User: What surface does this antibody cover on its target, a DUF2442 domain-containing protein from Tepidiphilus?

Target sequence: MEITEESFIQAQQRMEELRQRGHAICAHYDPAKNRIVIGLNTGMEISFPPDRVPGLGDATAEELAAIEISPSGLGLHWPRRDVDLFLPAVLQGEFGSRTALIHG

Starting antibody: VH: EVKLVESGGGLVQPGGSLSLSCAASGFTFSDYRMTWVRQPPGKALEWLALIRDEDRDYTTEYSASVKGRFTISRDNSQSILYLQMNALRAEDSATYYCTRPGRFMYASAYWGQGTTLTVSS VL: DIQMTQSPASLSVSVGETVTITCRATKNISYYLAWYQQKQGRSPQLLVYAAILLEDGVPSRFSGSGSGTQFSLRINSLQSEDFGNYYCQHADSKSMTFGGGTKLEIK

Here is the predicted structure of the unmutated complex.
Amino acid sequence: MEITEESFIQAQQRMEELRQRGHAICAHYDPAKNRIVIGLNTGMEISFPPDRVPGLGDATAEELAAIEISPSGLGLHWPRRDVDLFLPAVLQGEFGSRTALIHG
Amino acid sequence: EVKLVESGGGLVQPGGSLSLSCAASGFTFSDYRMTWVRQPPGKALEWLALIRDEDRDYTTEYSASVKGRFTISRDNSQSILYLQMNALRAEDSATYYCTRPGRFMYASAYWGQGTTLTVSS
Amino acid sequence: DIQMTQSPASLSVSVGETVTITCRATKNISYYLAWYQQKQGRSPQLLVYAAILLEDGVPSRFSGSGSGTQFSLRINSLQSEDFGNYYCQHADSKSMTFGGGTKLEIK
């Protein structure tokens, strides 16, 4: 049985469904409050302190301010710290691998 | 278009040294972290080392199994990744792969075809 | 330290069957898990990243599920090209750990 275009389209639709439930459209670091702030497509704004994220607790304000959002909006990347964060996990209160916390 | 080609494997006596190379093409080499992974014959994959990109000042990490004996390095002008291996042991016999990450979450999306090291007396 | 326990170690199955391979982490690793396929004599290929997202070009008969400490890779309607070894892997900014692998053989 041939793998169809419908199967490929279904994979793309699963990604888009995840994006519709919440993806990042903007991100910044607020140095006055020491919080990472993420604006979502849903109109909601979430924030959390950098020390919740493995690898960011000892980062400088300049390093924290350098945030990249992946094309899908599901990934957050701090290039100066080599930290990747999966936004769907953050929305569930999970801020990266527990192994990185042990190393931090 | 991304291409990774390992070389430098061979036969070495216990206690010997060998340097592996990985030639990279099809991407801006200095923008990416790179890793070495090995696989002993018939056994599981084992991560060895990583070296970060230019923006992370090429910092490195090692697995406990090779720390102190192996050194990862890179030549960004030639787009070559290196693994210097010293104090080789029989358990270091394996196929060695270089890898580059993909989208995000550190997964290795690109692998070379591997080069084989045999350590025997 | 994170250990990844993968099961089963091997399976003998027929083309057209559905299989599930599991991977367990000794600590909560959130979604920081990948799945790889390695065919005989070839390099590994990435199938799934972020535990649940398919790499481009991977057939939709593959799916990843789970988070935290338990993860699964499912292959629906197994094809002849799917036989080989499968590995799970935890990775973060500082290290990587592979599971022990699962050998999938033709019955």
């Amino acid at each position: 049985m041939e793998i169809t275009e419908e199967s490929f389209i279904q994979a793309q639709q699963r990604m888009e469904e995840l994006r519709q439930r919440g993806h990042a459209i903007c991100a910044h670091y607020d140095p006055a409050k020491n919080r990472i702030v993420i604006g979502l497509n849903t109109g909601m704004e979430i924030s959390f302190p950098p020390d919740r994220v493995p690898g960011l607790g000892d980062a400088t304000a300049e390093e924290l301010a350098a945030i990249e959002i992946s094309p899908s909006g599901l990934g957050l990347h701090w290039p100066r710290r080599d930290v990747d964060l999966f936004l769907p996990a953050v929305l569930q209160g999970e801020f990266g691998s527990r192994t990185a916390l042990i190393h931090g | 278009e991304v291409k990774l080609v390992e070389s430098g494997g061979g036969l070495v006596q216990p206690g010997g040294s060998l340097s592996l190379s990985c030639a990279a093409s099809g991407f801006t080499f200095s923008d990416y972290r790179m890793t070495w992974v090995r696989q002993p014959p018939g056994k599981a994959l084992e991560w060895l080392a990583l070296i970060r990109d230019e923006d992370r000042d090429y910092t490195t990490e090692y697995s406990a199994s090779v720390k102190g004996r192996f050194t990862i390095s890179r030549d960004n002008s030639q787009s070559i990744l290196y693994l210097q291996m010293n104090a080789l042991r029989a358990e270091d016999s394996a196929t060695y792969y270089c890898t580059r990450p993909g989208r995000f979450m550190y997964a290795s999306a690109y692998w070379g075809q591997g080069t084989t090291l045999t350590v025997s007396s | 330290d994170i250990q990844m326990t993968q099961s089963p170690a091997s399976l003998s199955v027929s083309v057209g069957e559905t299989v599930t391979i599991t991977c367990r982490a000794t600590k909560n690793i959130s979604y920081y898990l990948a799945w790889y396929q390695q065919k005989q004599g070839r390099s590994p290929q990435l199938l799934v990243y972020a535990a649940i997202l398919l790499e481009d070009g991977v057939p939709s008969r593959f799916s990843g599920s789970g988070s935290g400490t338990q993860f699964s890779l499912r292959i629906n309607s197994l094809q002849s090209e799917d036989f080989g070894n499968y590995y799970c892997q935890h990775a973060d900014s500082k290290s990587m750990t592979f599971g022990g692998g699962t050998k999938l053989e033709i019955k």

Model: It covers a strand bearing the target's Asp82, Asp84 and Phe86, plus nearby loops and helices. Numbering is sequential along each chain. All structures and binding effects here are computed, not measured.

User: What does light-chain Tyr32→Phe do?

Model: Tyr32 hydrogen-bonds to the target's Asp84 backbone and contacts Gly96 and Ser97. The variant is a poorer predicted binder, with no reliable pose. The hydroxyl may help anchor this particular arrangement. The starting design remains the current lead.

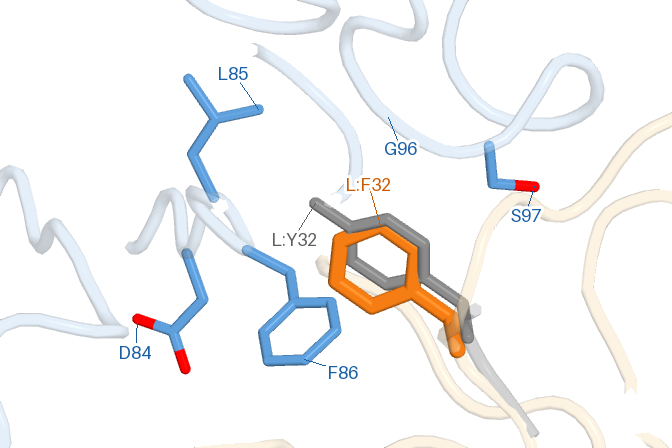
Light-chain Tyr32→Phe is overlaid on the earlier pose near target Asp84 and Ser97, with the old side chain gray, the new orange and the target blue. In every panel, a dashed line is a polar contact in that particular model; the description keeps to bonds found in a majority of the models.

User: And heavy-chain Met105→His with light-chain His90→Leu?

Model: Met105 makes a backbone hydrogen bond to the target's Asp84 and rests against Phe86, while His90 hydrogen-bonds to the target's Ser97. The pair brings a large predicted loss and no dependable pose. Either weaker hydrophobic packing or the loss of histidine's hydrogen bond could be responsible.

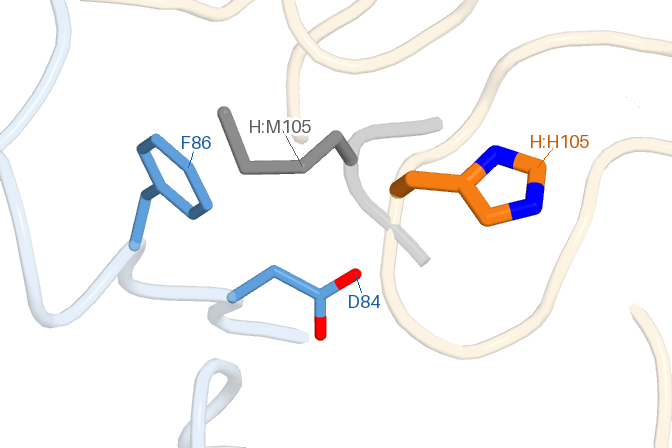
Heavy-chain Met105→His is overlaid on the earlier pose beside target Asp84 and Phe86.

User: What about heavy-chain Phe104→Arg and Tyr106→Asn?

Model: Phe104 lies against the target's Gly75, Asp84 and Phe86, and Tyr106 hydrogen-bonds to the Asp82 and Asp84 backbones. Predicted affinity is far lower, and the pose is uncertain. Removing both rings may strip too much packing from this loop.

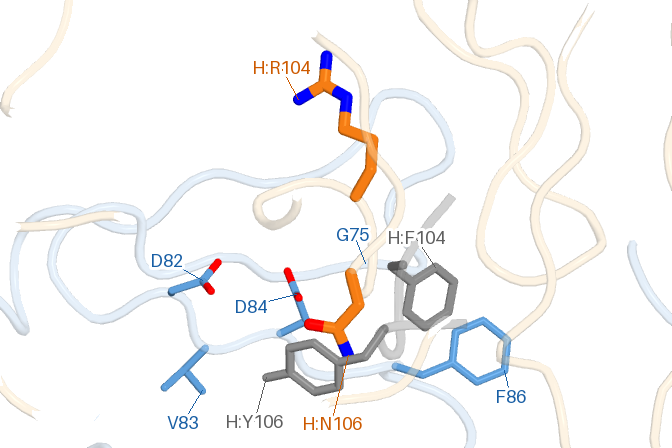
Heavy-chain Phe104→Arg and Tyr106→Asn appear with target Gly75, Asp82, Asp84 and Phe86.

User: How do heavy-chain Arg33→Lys and Asp55→Ser fare?

Model: Arg33 forms a salt bridge with the target's Asp82, and Asp55 only grazes Pro79. This variant is predicted to bind much more tightly and becomes the current lead. Lys33 keeps the bridge, while Ser55 hydrogen-bonds to the target's Pro79 backbone and contacts Arg80. Heavy-chain Arg103 also gains a salt bridge to the target's Glu68. A small, neutral serine may fit this loop better, but neither mutation is isolated.

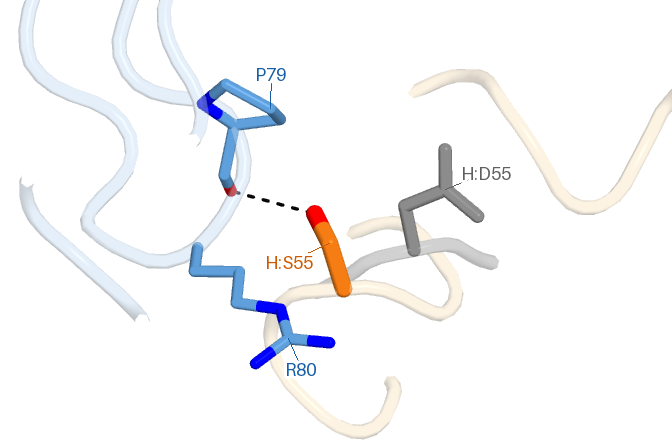
Heavy-chain Asp55→Ser appears beside target Pro79 and Arg80.

User: What happens with heavy-chain Arg56→Gln and light-chain Tyr49→Ser?

Model: Arg56 hydrogen-bonds to the target's Arg80 backbone and lies along Arg80 through Asp82, close to Arg81's like charge. Tyr49 has no lasting target contact. The result is a predicted loss. Gln56 bonds to the target's Pro79 and Arg80 backbones but packs only against Asp82. Reduced packing may outweigh any relief from repulsion, or Tyr49 may provide indirect support.

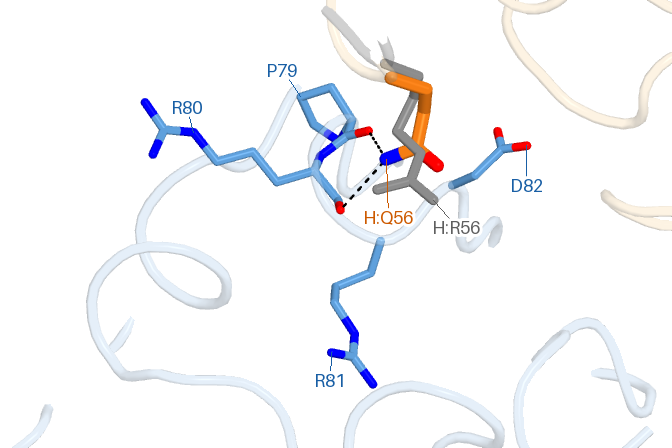
Heavy-chain Arg56→Gln appears near target Pro79 through Asp82, with the old binder overlaid on the new pose.

User: And heavy-chain Tyr106→Arg alone?

Model: Tyr106 hydrogen-bonds to the target's Asp82 and Asp84 backbones and leans on Asp84. Predicted affinity is higher, making this the current lead. Arg106 retains the Asp82 backbone bond and forms salt bridges with both aspartates, so charge pairing is the likely reason. The light chain also gains contacts with the target's N-terminal helix.

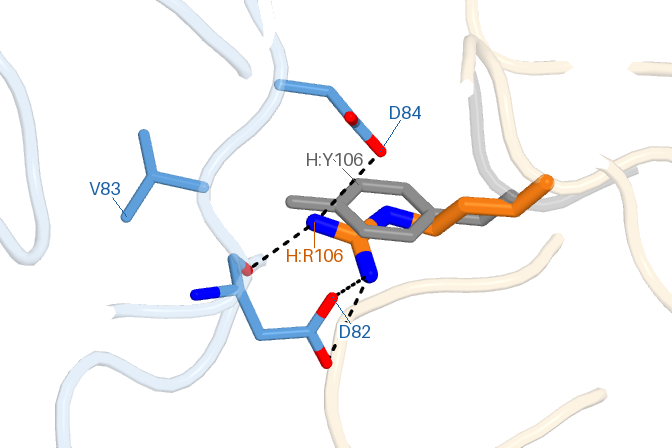
Heavy-chain Tyr106→Arg appears with target Asp82, Val83 and Asp84.

User: What does heavy-chain Phe104→Met do?

Model: In the current lead, Phe104 sits against the target's Glu68 through Ser70 and Gly75 through His77. The variant is far inferior by the score. Met104 touches the same residues, so the contacts do not explain the drop. A flat, rigid ring may fit better than a flexible chain.

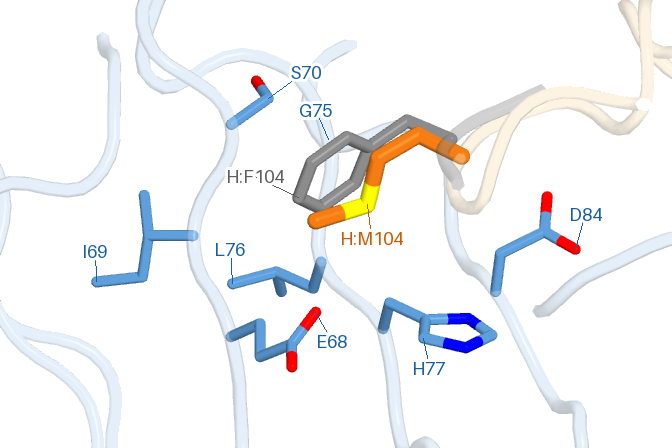
Heavy-chain Phe104→Met appears with target Glu68 through Ser70 and Gly75 through His77.

User: How about light-chain Asn28→Thr with Ser30→Asp?

Model: Asn28 brushes the target's Ser97 and Thr99, and Ser30 brushes Ala89 and Glu94. The variant is predicted to bind much more weakly, and no clear pose emerges. Asp30 might repel the target's Glu94, though Thr28 could also disturb the antibody loop.

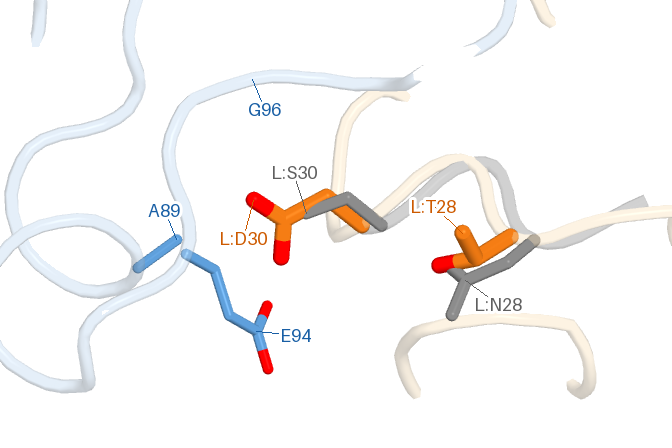
Light-chain Asn28→Thr and Ser30→Asp are overlaid on the earlier pose near target Ala89 and Glu94.

User: And light-chain Ser30→Gly with Ile52→Pro?

Model: Ser30 has only those faint contacts, while Ile52 rests against the target's Arg14. The predicted loss is large, with no trustworthy pose. Glycine loosens a backbone and proline constrains it, so either could reshape its loop.

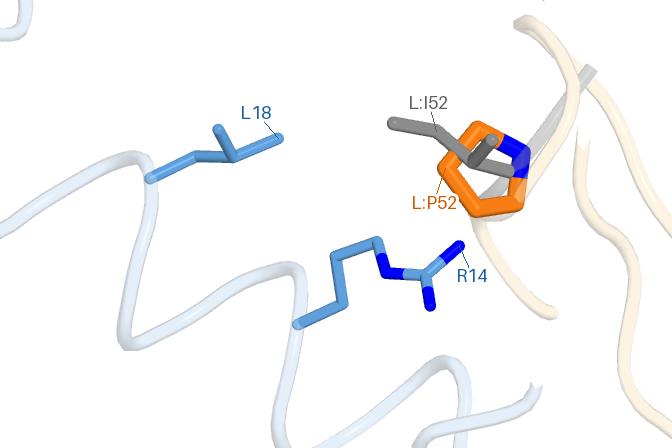
Light-chain Ile52→Pro is overlaid on the earlier pose near target Arg14 and Leu18.

User: What comes of heavy-chain Phe104→Pro with light-chain Ile29→Tyr?

Model: Phe104 occupies the target patch around Ser70 and Gly75, and Ile29 scarcely reaches Ser97 and Thr99. This is a much poorer predicted binder, lacking a settled pose. Proline probably cannot replace the ring, and tyrosine may crowd the light-chain loop.

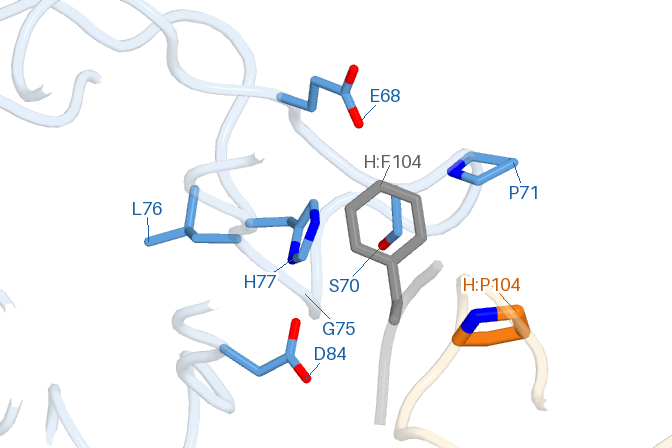
Heavy-chain Phe104→Pro is overlaid on the earlier pose near target Ser70, Gly75 and His77.

User: What about heavy-chain Arg52→Asn with light-chain Asp92→Trp?

Model: Arg52 forms a salt bridge with the target's Asp82, whereas Asp92 has no consistent contact. Predicted affinity is lower. Asn52 hardly reaches Asp82, Trp92 meets the target's Ala100, and the pose shifts, drawing heavy-chain Phe104 away from the target's Glu68, Ile69 and Leu76. The missing bridge is a plausible cause, though tryptophan's bulk may contribute.

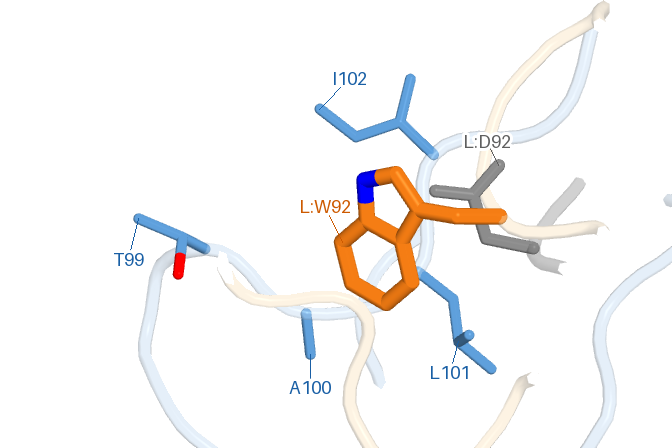
Light-chain Asp92→Trp appears beside target Thr99 through Ile102.

User: And light-chain Tyr31→Phe with Leu53→Phe?

Model: Tyr31 contacts the target's Phe86 and Ala89, and Leu53 contacts Met15 and Phe86. The variant is far inferior by the score. Both new rings keep those partners, and Phe53 adds the target's Leu74, so the contacts offer little explanation. Crowding or the missing hydroxyl might matter.

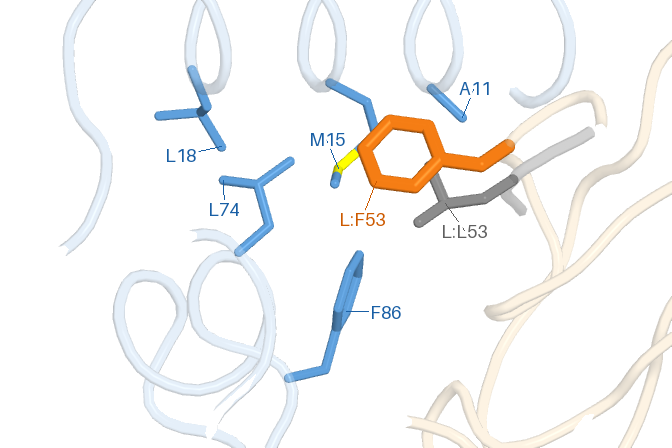
Light-chain Leu53→Phe appears among target Met15, Leu74 and Phe86.

User: How does heavy-chain Phe104→Leu fare?

Model: Phe104 spans the target's Glu68 through Ser70 and Gly75 through His77. Leucine brings a large predicted loss and leaves the pose unresolved. Together with methionine, this suggests that hydrophobicity without the aromatic shape is insufficient.

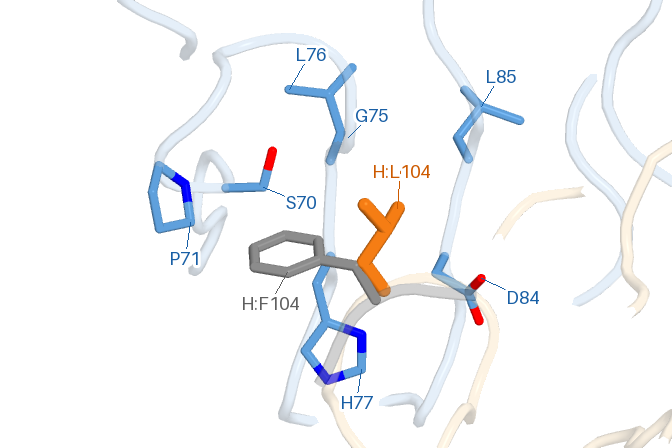
Heavy-chain Phe104→Leu appears near target Ser70, Gly75 and His77.

User: What about light-chain Tyr32→Phe together with Asp92→Tyr?

Model: Tyr32 now hydrogen-bonds to the target's Asp84 and Phe86 backbones and contacts Gly96 and Ser97. Asp92 has no regular partner. The pair gives a predicted gain and becomes the current lead. Phe32 packs against the target's Asp84, and Tyr92 just brushes Pro54, which hardly explains the gain. Phe32 alone is a predicted loss in the starting design, so the difference may come from Tyr92 or the intervening heavy-chain mutations.

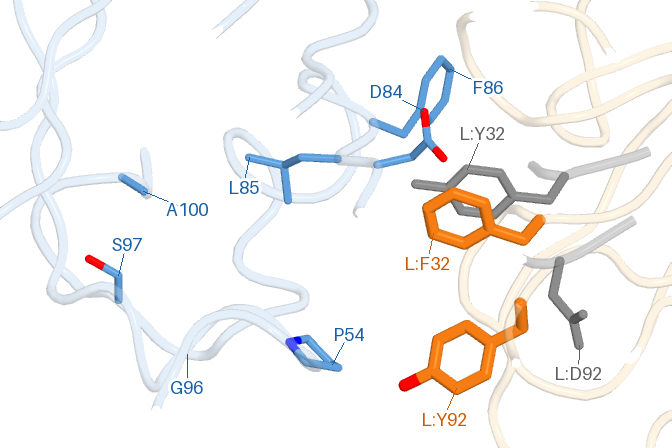
Light-chain Tyr32→Phe and Asp92→Tyr appear with target Pro54, Asp84 and Phe86.

User: And heavy-chain Lys33→Arg with light-chain Ile52→Leu?

Model: Lys33 bridges to the target's Asp82, while Ile52 makes a backbone hydrogen bond to Arg14 and touches Phe86. The variant is predicted to bind more weakly. Arg33 keeps the bridge and Leu52 keeps the Phe86 contact, but the pose moves and the Arg14 bond disappears. Either change of shape could be responsible.

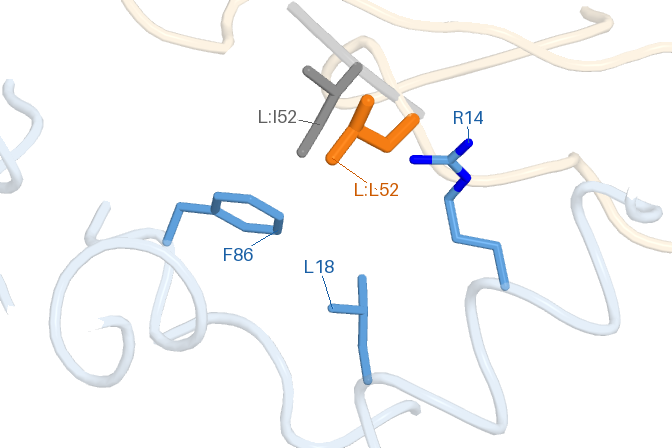
Light-chain Ile52→Leu appears with target Arg14, Leu18 and Phe86.

User: Which design is best overall?

Model: It carries heavy-chain Arg33→Lys, Asp55→Ser and Tyr106→Arg, plus light-chain Tyr32→Phe and Asp92→Tyr. Its predicted affinity is far higher than the starting design's, and its interface is confidently modelled.

Final antibody: VH: EVKLVESGGGLVQPGGSLSLSCAASGFTFSDYKMTWVRQPPGKALEWLALIRDESRDYTTEYSASVKGRFTISRDNSQSILYLQMNALRAEDSATYYCTRPGRFMRASAYWGQGTTLTVSS VL: DIQMTQSPASLSVSVGETVTITCRATKNISYFLAWYQQKQGRSPQLLVYAAILLEDGVPSRFSGSGSGTQFSLRINSLQSEDFGNYYCQHAYSKSMTFGGGTKLEIK

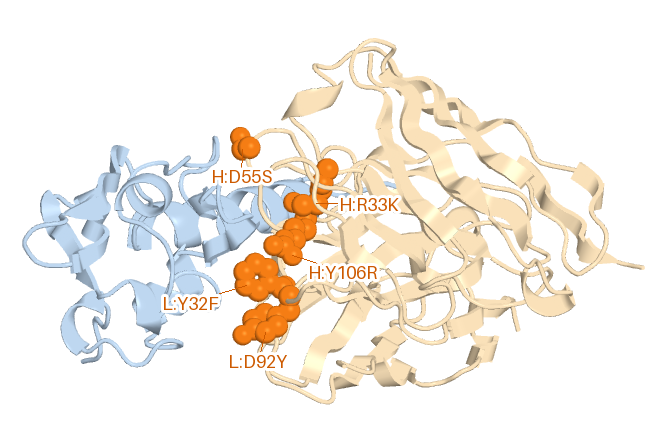
The final complex shows the target in pale blue, the antibody in pale orange and the mutated side chains as orange spheres.

User: What does this target want from a binder?

Model: The predictions favor positive charge facing its acidic residues: heavy-chain Lys33, Arg52 and Arg106 at Asp82, Arg106 also at Asp84, and Arg103 at Glu68. They favor an aromatic ring at heavy-chain position 104, with small, neutral Ser55 and long Arg56 along the target's Pro79 through Asp82. Heavy-chain Met105 and light-chain Tyr31, Ala50, Ile52 and Leu53 supply hydrophobic packing around the target's Phe86.

The clearest thing to avoid is replacing heavy-chain Phe104 with an aliphatic side chain. Paired mutations also caution against prolines in the contact loops, an acid near the target's Glu94, extra bulk at light-chain position 53 and removing the charge at heavy-chain position 52.